# An antibody Fv against a bacterial HicB-like antitoxin

Target, a HicB-like antitoxin domain-containing protein: MKTYAFKIVVEPDDGRWFARCPALEKYGAATWGYTEEEACRHIREVVQMVVEELSEDGVPIPTLTL

Starting Fv, heavy and light variable domains: VH: QVQLVQSGAEVKKPGSSVKVSCKTSGGSLNYYSINWVRQAPGQGPEWMGRVSPESGETNYAQKFQGRITITADKSTSTAYMELSSLTSEDTAIYYCARGDERIPAGILEYWGQGTLVTVSS VL: QSVLTQPPSASGTPGQRVTISCSGSSSGRPIYNVNWYQHLPGTAPKLLMSSIVGRPSGVPARFSGSKSGTSASLAISGLRSEDEADYYCASSSLTKPYLVFGGGTKLTVL

Backbone model:
Amino acid sequence: MKTYAFKIVVEPDDGRWFARCPALEKYGAATWGYTEEEACRHIREVVQMVVEELSEDGVPIPTLTL
Amino acid sequence: QVQLVQSGAEVKKPGSSVKVSCKTSGGSLNYYSINWVRQAPGQGPEWMGRVSPESGETNYAQKFQGRITITADKSTSTAYMELSSLTSEDTAIYYCARGDERIPAGILEYWGQGTLVTVSS
Amino acid sequence: QSVLTQPPSASGTPGQRVTISCSGSSSGRPIYNVNWYQHLPGTAPKLLMSSIVGRPSGVPARFSGSKSGTSASLAISGLRSEDEADYYCASSSLTKPYLVFGGGTKLTVL
Repeated sequence: MKTYAFKIVVEPDDGRWFARCPALEKYGAATWGYTEEEACRHIREVVQMVVEELSEDGVPIPTLTL
Repeated sequence: QVQLVQSGAEVKKPGSSVKVSCKTSGGSLNYYSINWVRQAPGQGPEWMGRVSPESGETNYAQKFQGRITITADKSTSTAYMELSSLTSEDTAIYYCARGDERIPAGILEYWGQGTLVTVSS
Repeated sequence: QSVLTQPPSASGTPGQRVTISCSGSSSGRPIYNVNWYQHLPGTAPKLLMSSIVGRPSGVPARFSGSKSGTSASLAISGLRSEDEADYYCASSSLTKPYLVFGGGTKLTVL
């Protein structure tokens, strides 16, 4: 079983919280939430889904594991 | 608050082109994308393509590649969709919709009122 | 190109729970992202639900969504007459801005 850990960035943006994963930014790993906690939860889910899609497509995961 | 206002209804003949405008106002002026979605009578919506106004970058659905041109004019906050070689199958309501260009998942948060385009001989 | 299949119609009585399904293509590719739109005739479509951002501010909590494998579902609890509308699922790659819509479900409140 492979486990990936990615740094996430969550910051205020236009009245809500924008969240992104810099290591996967070129693959569109970004989302938002209406609270900081919600944005943190959303970006973790999005990163998981991006990794799953990249893996399905045979694309190497660009960042290192913990 | 974000608003998208589209140009008025059009009647076109087969073989011609149509150009629909979409003026956006309100909200953040950074990082947005303008998407075009149409809905023909009795059918589900159909994504046509998008533009990122800041960079001018576009992405088109394969079905429309070669017939569609989507552009943006940052100075007027207006996007345009031009569809050429029209047939009766292009009769539809055409919507512009605003998303976040940083999120390619196509979350279309704000929509224009729609523009009816009728193609008839 | 992906195809999203929805039942063409659904119905319920006020207070009931109704679900609307959205099934992906026969290719077996998972649905990584799903968004739901409510469309009242004569108005612009409204974003109702997103697997990426959840329920938008202002959408009642009685709307919920789920996805699993190649399928997604919108649930409406406590059905109300104002819920009578067309409902569309949309799916995309999380990594590329190509979007596909379902054929839509007309919900009737009896």

The site combined a strand surface (D13, R16, F18, A30, T31, W32), neighboring loops (D14, Y27, G28, Y34) and a helical face with hydrophobic V46, M49 and V50 and acidic E52, E53, E56 and D57. Heavy CDR3 lay mainly against the strands, and light CDR1 and CDR3 against the helical face.

Antibody residues are labeled heavy or light and numbered sequentially along each chain; unlabeled residues are the target's. All structures and binding effects were computed rather than measured, and may be mistaken.

## Heavy S28E/light L94R

Heavy S28E/light L94R made a much poorer predicted binder than the starting design. Heavy S28, in CDR1, had a backbone hydrogen bond to D14, whereas glutamate scarcely reached that like-charged residue. Light L94, in CDR3, had rested on M49 and V50. Arginine gained a salt bridge to E53 and a hydrogen bond to the Y27 backbone, but left M49. Either an acid near D14 or a charge on the hydrophobic patch could have been responsible.

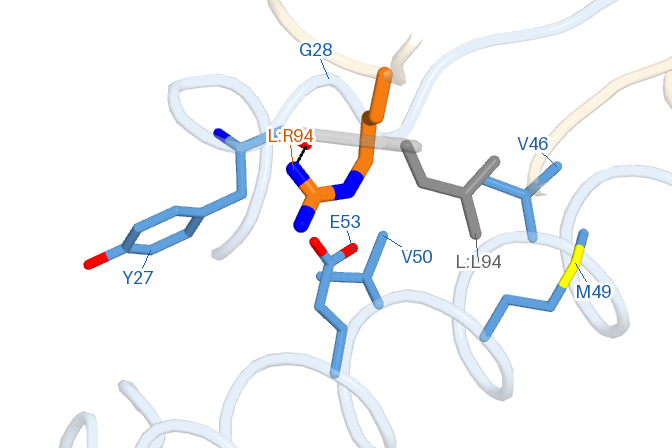
Light L94R near Y27, M49, V50 and E53, with the old side chain gray, the new one orange and target residues blue. Here and below, any dashes link polar atoms that lie close in one sampled model; the text counts only contacts that most of the models share.

## Heavy P104D/heavy E109H/light Y32M

With heavy P104D/heavy E109H/light Y32M, predicted affinity decreased sharply. In CDR3, heavy P104 had lain against G28, and heavy E109 had paired with R16 and touched W32. Light Y32, in CDR1, had contacted E52 and E53. The variant could not be placed reliably on the target, so its new contacts were unknown.

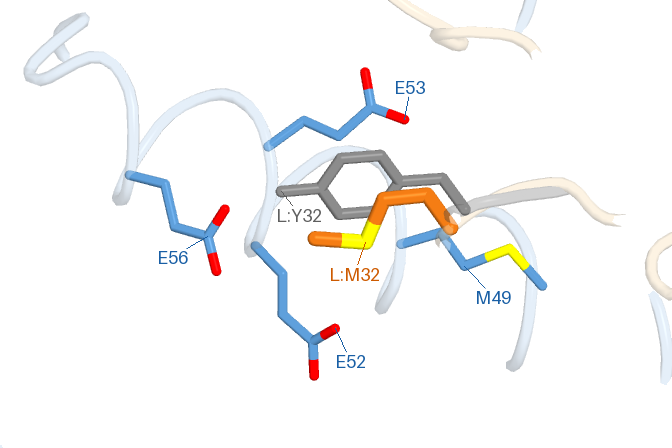
Light Y32M with M49, E52, E53 and E56.

## Heavy G27S

Heavy G27S left predicted affinity essentially unchanged. Glycine and serine alike only grazed D14. The neighboring heavy S28 lost its hydrogen bond to D14, suggesting that this bond contributed little.

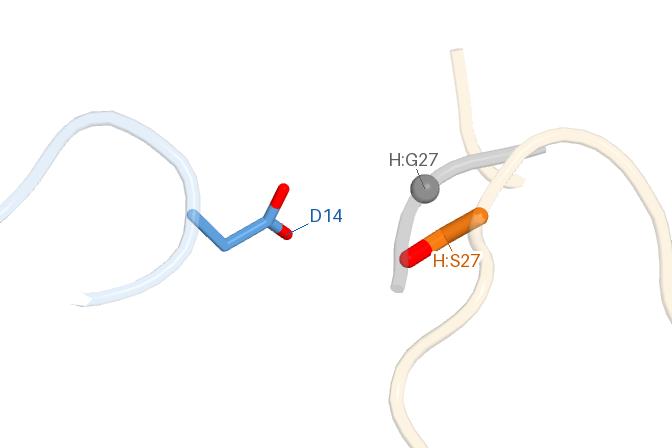
Heavy G27S beside D14.

## Heavy R102Y/light R29K

The heavy R102Y/light R29K variant was far less likely to bind, by the model. Tyrosine at heavy 102, in CDR3, kept the F18 contact and added A30, but could not replace arginine's salt bridge to D13. Light R29, in CDR1, had bridged E53 and D57; lysine held only D57. Light I52 also lost its backbone bond to T31. The two missing salt bridges were a plausible cause.

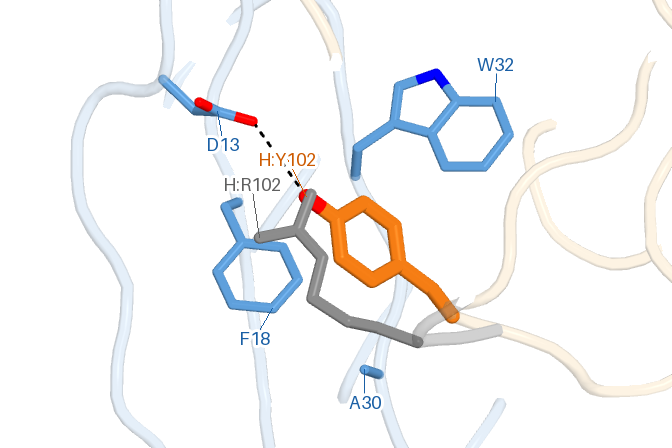
Heavy R102Y with D13, F18, A30 and W32.

## Light I52R/L94Q

Light I52R/L94Q was about as good a predicted binder as the starting design. Arginine at light 52, in CDR2, kept the V46 contact and the backbone bond to T31, and traded packing on T31 for hydrogen bonds to the G28 and A30 backbones. Neutral glutamine reproduced the contacts of light L94. Extra hydrogen bonds need not help, since polar groups must shed water to form them.

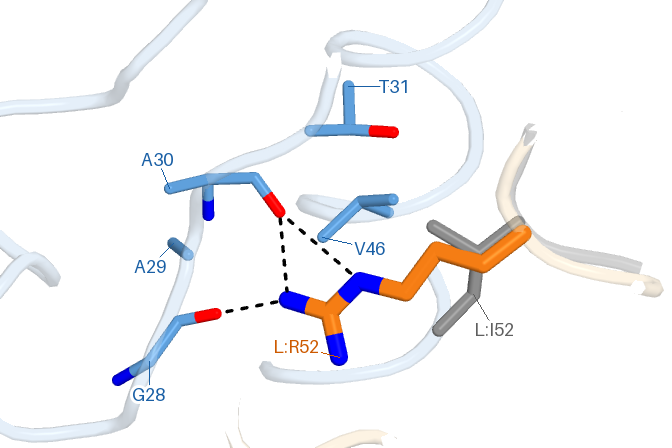
Light I52R with G28, A30, T31 and V46.

## Light S93R

Light S93R increased predicted affinity and was carried forward as the working design. The CDR3 serine had hydrogen-bonded to E53; the longer, positive arginine formed salt bridges with both E53 and D57. Light R29 shifted from E53 to E56, and light Y32 gained contact with M49 and a hydrogen bond to E52. The acidic face apparently had room for another cation.

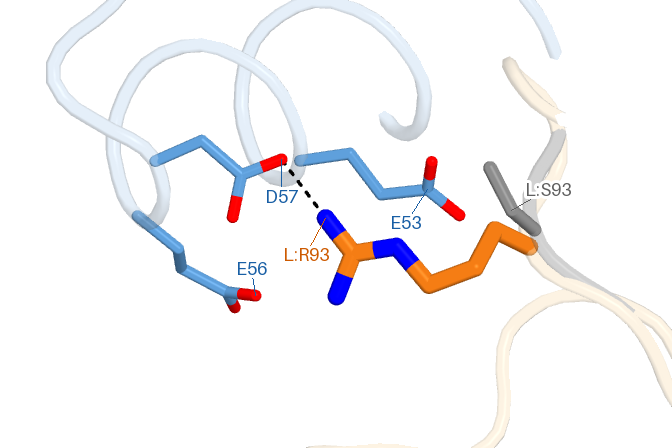
Light S93R with E53, E56 and D57.

## Light Y32R/P56L

Adding light Y32R/P56L gave a better predicted binder, and both mutations were kept. Arginine at light 32 retained packing on M49, E52 and E53 while turning tyrosine's hydrogen bonds with E52 and E56 into salt bridges. In CDR2, light P56 had only brushed Y34, whereas leucine lay against W32. Charge pairing, hydrophobic packing or both may have helped.

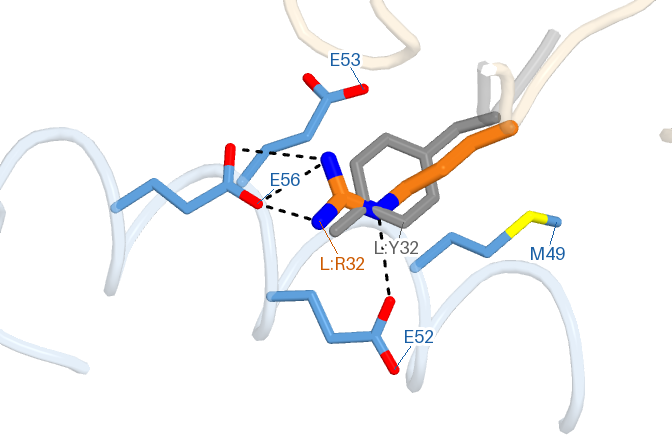
Light Y32R with M49, E52, E53 and E56.

## Heavy P104F/heavy G106T/light Y98D

The heavy P104F/heavy G106T/light Y98D variant was more likely to bind, by the model, and became the working design. Phenylalanine at heavy 104 extended the G28 contact to Y27 and made a backbone-to-backbone hydrogen bond with G28, using an amide hydrogen that proline lacks. The other two CDR3 positions had no persistent target contact before or after. They might still have shaped their loops, so the gain could not be assigned to phenylalanine alone.

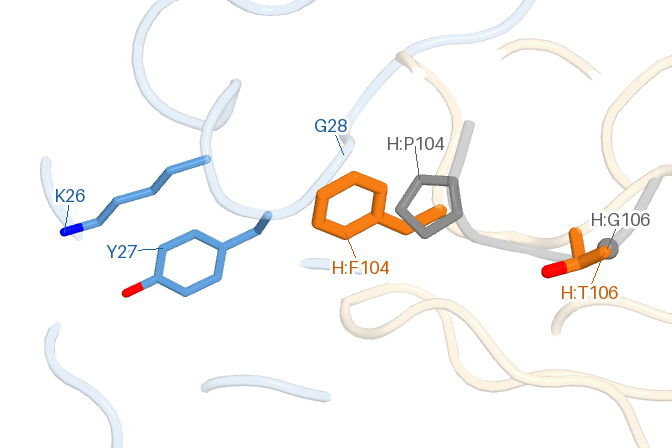
Heavy P104F and heavy G106T near K26, Y27 and G28.

## Heavy F104L/light R29K/light I52Q

Predicted affinity decreased with heavy F104L/light R29K/light I52Q. Leucine still touched Y27 and G28 but lacked the backbone bond. Lysine at light 29 lost arginine's salt bridges to E56 and D57, while glutamine at light 52 added a hydrogen bond to the A30 backbone. Both variants with light R29K had lost ion pairs, perhaps because arginine's broad guanidinium group spans two acids more readily.

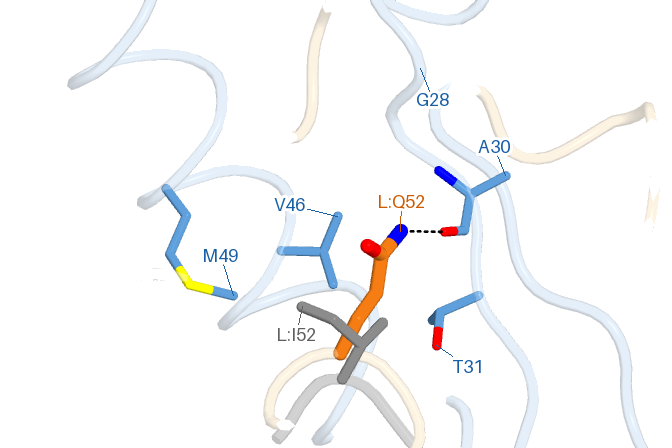
Light I52Q with A30, T31 and V46.

## Light R32S/V53L

Light R32S/V53L was a poorer predicted binder than the working design. The short serine hydrogen-bonded to E53 but gave up arginine's packing and its salt bridges to E52 and E56, the likeliest cost. Leucine at light 53, in CDR2, touched W32 as valine had. Backbone bonds to G28 and T31 also disappeared, as did the contact of heavy I103 with F18.

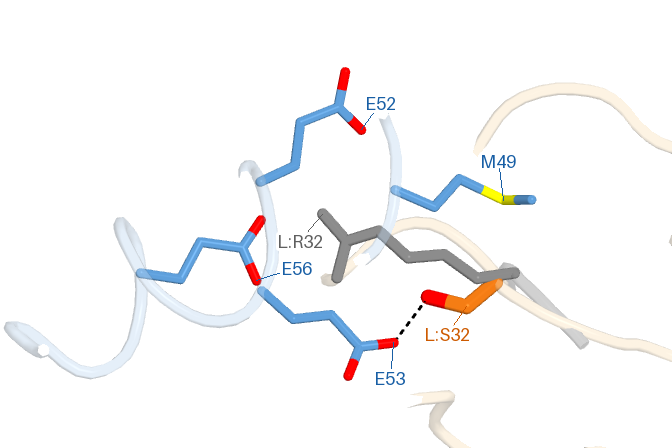
Light R32S with M49, E52, E53 and E56.

## Light L94Y

Light L94Y made no clear difference to predicted affinity. Tyrosine preserved leucine's contacts with M49, V50 and E53 and also reached V46. Meanwhile light R29 lost its salt bridge to E56, which may have offset the added packing.

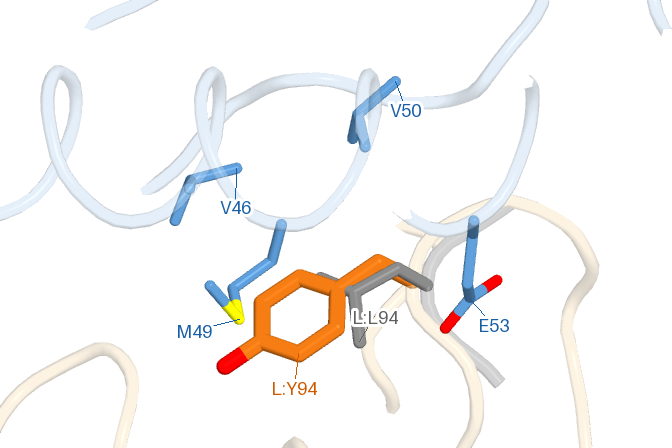
Light L94Y with V46, M49, V50 and E53.

## Heavy F104P/light R93S

Restoring two starting residues through heavy F104P/light R93S decreased predicted affinity. Proline lost the Y27 contact and the G28 hydrogen bond, and serine made neither salt bridge to E53 or D57. This agreed with the earlier gains, without separating the two positions.

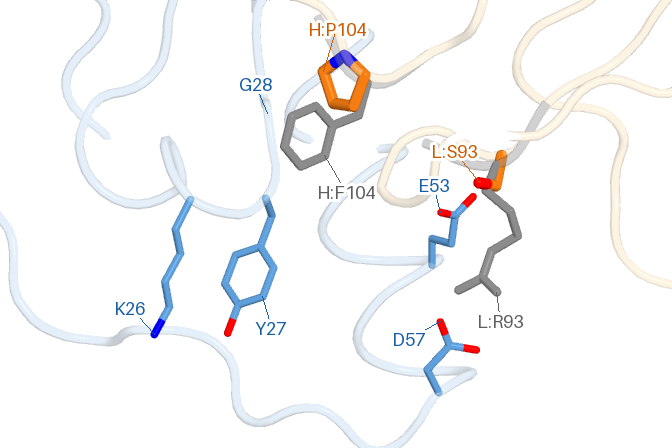
Heavy F104P and light R93S with Y27, G28, E53 and D57.

## Heavy D100Q/light I52M/light G54I

Heavy D100Q/light I52M/light G54I was much less likely to bind, by the model. Glutamine removed an apparent repulsion between heavy D100, in CDR3, and D13. Yet heavy R102 lost its salt bridge to D13 and approached the like-charged R20, and heavy F104 lost its bond to G28. Methionine at light 52 added a backbone bond to H42, which light 54 only skimmed as either glycine or isoleucine. The aspartate may have positioned heavy R102, or replacing the flexible glycine may have strained light CDR2.

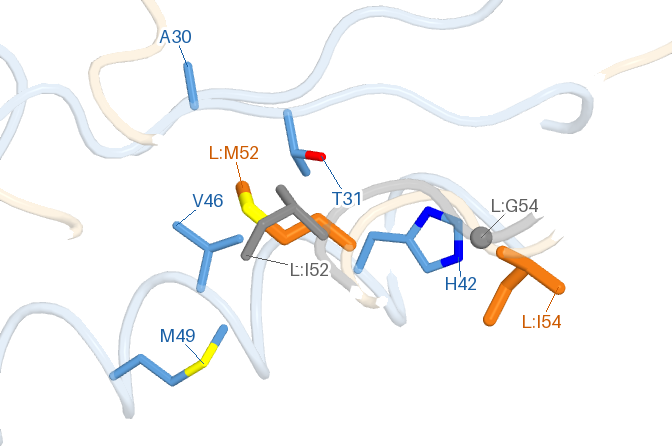
Light I52M and light G54I with T31, H42 and V46.

## Light R32K

With light R32K, predicted affinity held about level. Lysine kept the M49 contact and the E56 salt bridge, but lost arginine's contacts with E52 and E53. A long cation with one acidic partner seemed sufficient here.

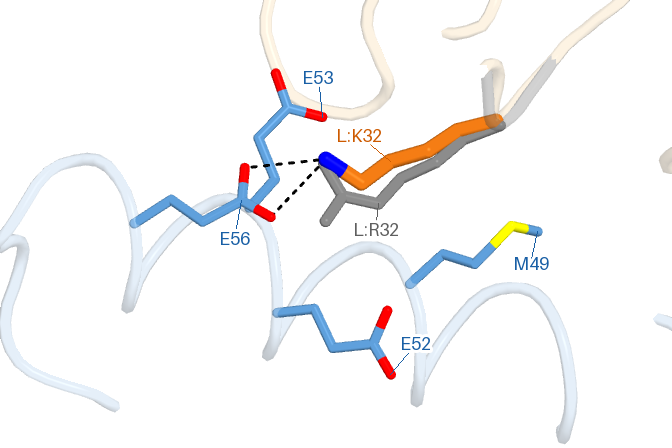
Light R32K with M49, E52, E53 and E56.

## Light R55F/S57M

Light R55F/S57M was neither a better nor a poorer predicted binder. At this end of CDR2, phenylalanine was as marginal to Y34 as arginine had been. Methionine retained serine's packing and backbone bond to Y34, an interaction needing no particular side chain.

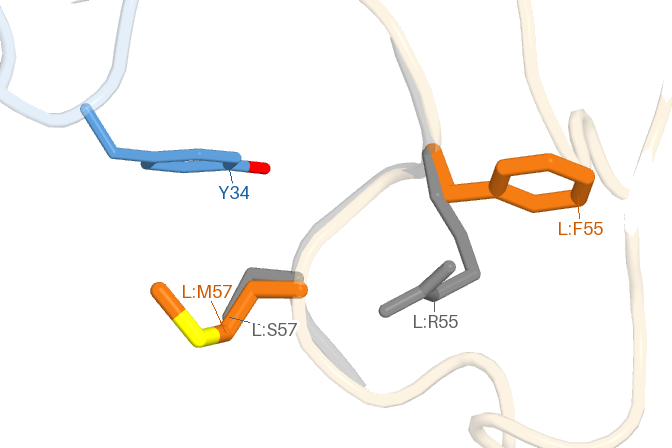
Light R55F and light S57M beside Y34.

## The resulting design

The best design combined heavy P104F/G106T with light Y32R/P56L/S93R/Y98D. It was a far better predicted binder than the starting Fv, with a confidently modelled interface.

Final sequence: VH: QVQLVQSGAEVKKPGSSVKVSCKTSGGSLNYYSINWVRQAPGQGPEWMGRVSPESGETNYAQKFQGRITITADKSTSTAYMELSSLTSEDTAIYYCARGDERIFATILEYWGQGTLVTVSS VL: QSVLTQPPSASGTPGQRVTISCSGSSSGRPIRNVNWYQHLPGTAPKLLMSSIVGRLSGVPARFSGSKSGTSASLAISGLRSEDEADYYCASSRLTKPDLVFGGGTKLTVL

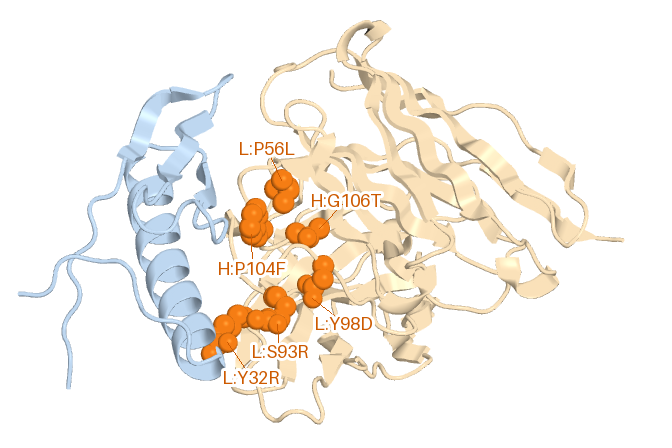
The final complex, with the target pale blue, the antibody pale orange and side chains that differ from the start as orange spheres.

## What the target wants from a binder

The predictions favored long, positive side chains facing E52, E53, E56 and D57: arginine at light 29 and 93, and arginine or lysine at light 32. Only light S93R produced a gain as a single mutation. On the strands, they favored keeping heavy R102 paired with D13, heavy E109 with R16, and hydrophobic heavy I103 across F18, A30, T31 and W32. Phenylalanine at heavy 104 suited Y27 and G28, and light 94 accepted uncharged residues over M49 and V50. Light 52 tolerated arginine as well as isoleucine, both keeping the backbone bond to T31.

The predictions argued against shortening or neutralizing the interface arginines, apart from lysine at light 32. They also cautioned against acids at heavy 28 or 104, arginine at light 94, and replacing heavy D100 or light G54, although each of these was tested only alongside other mutations.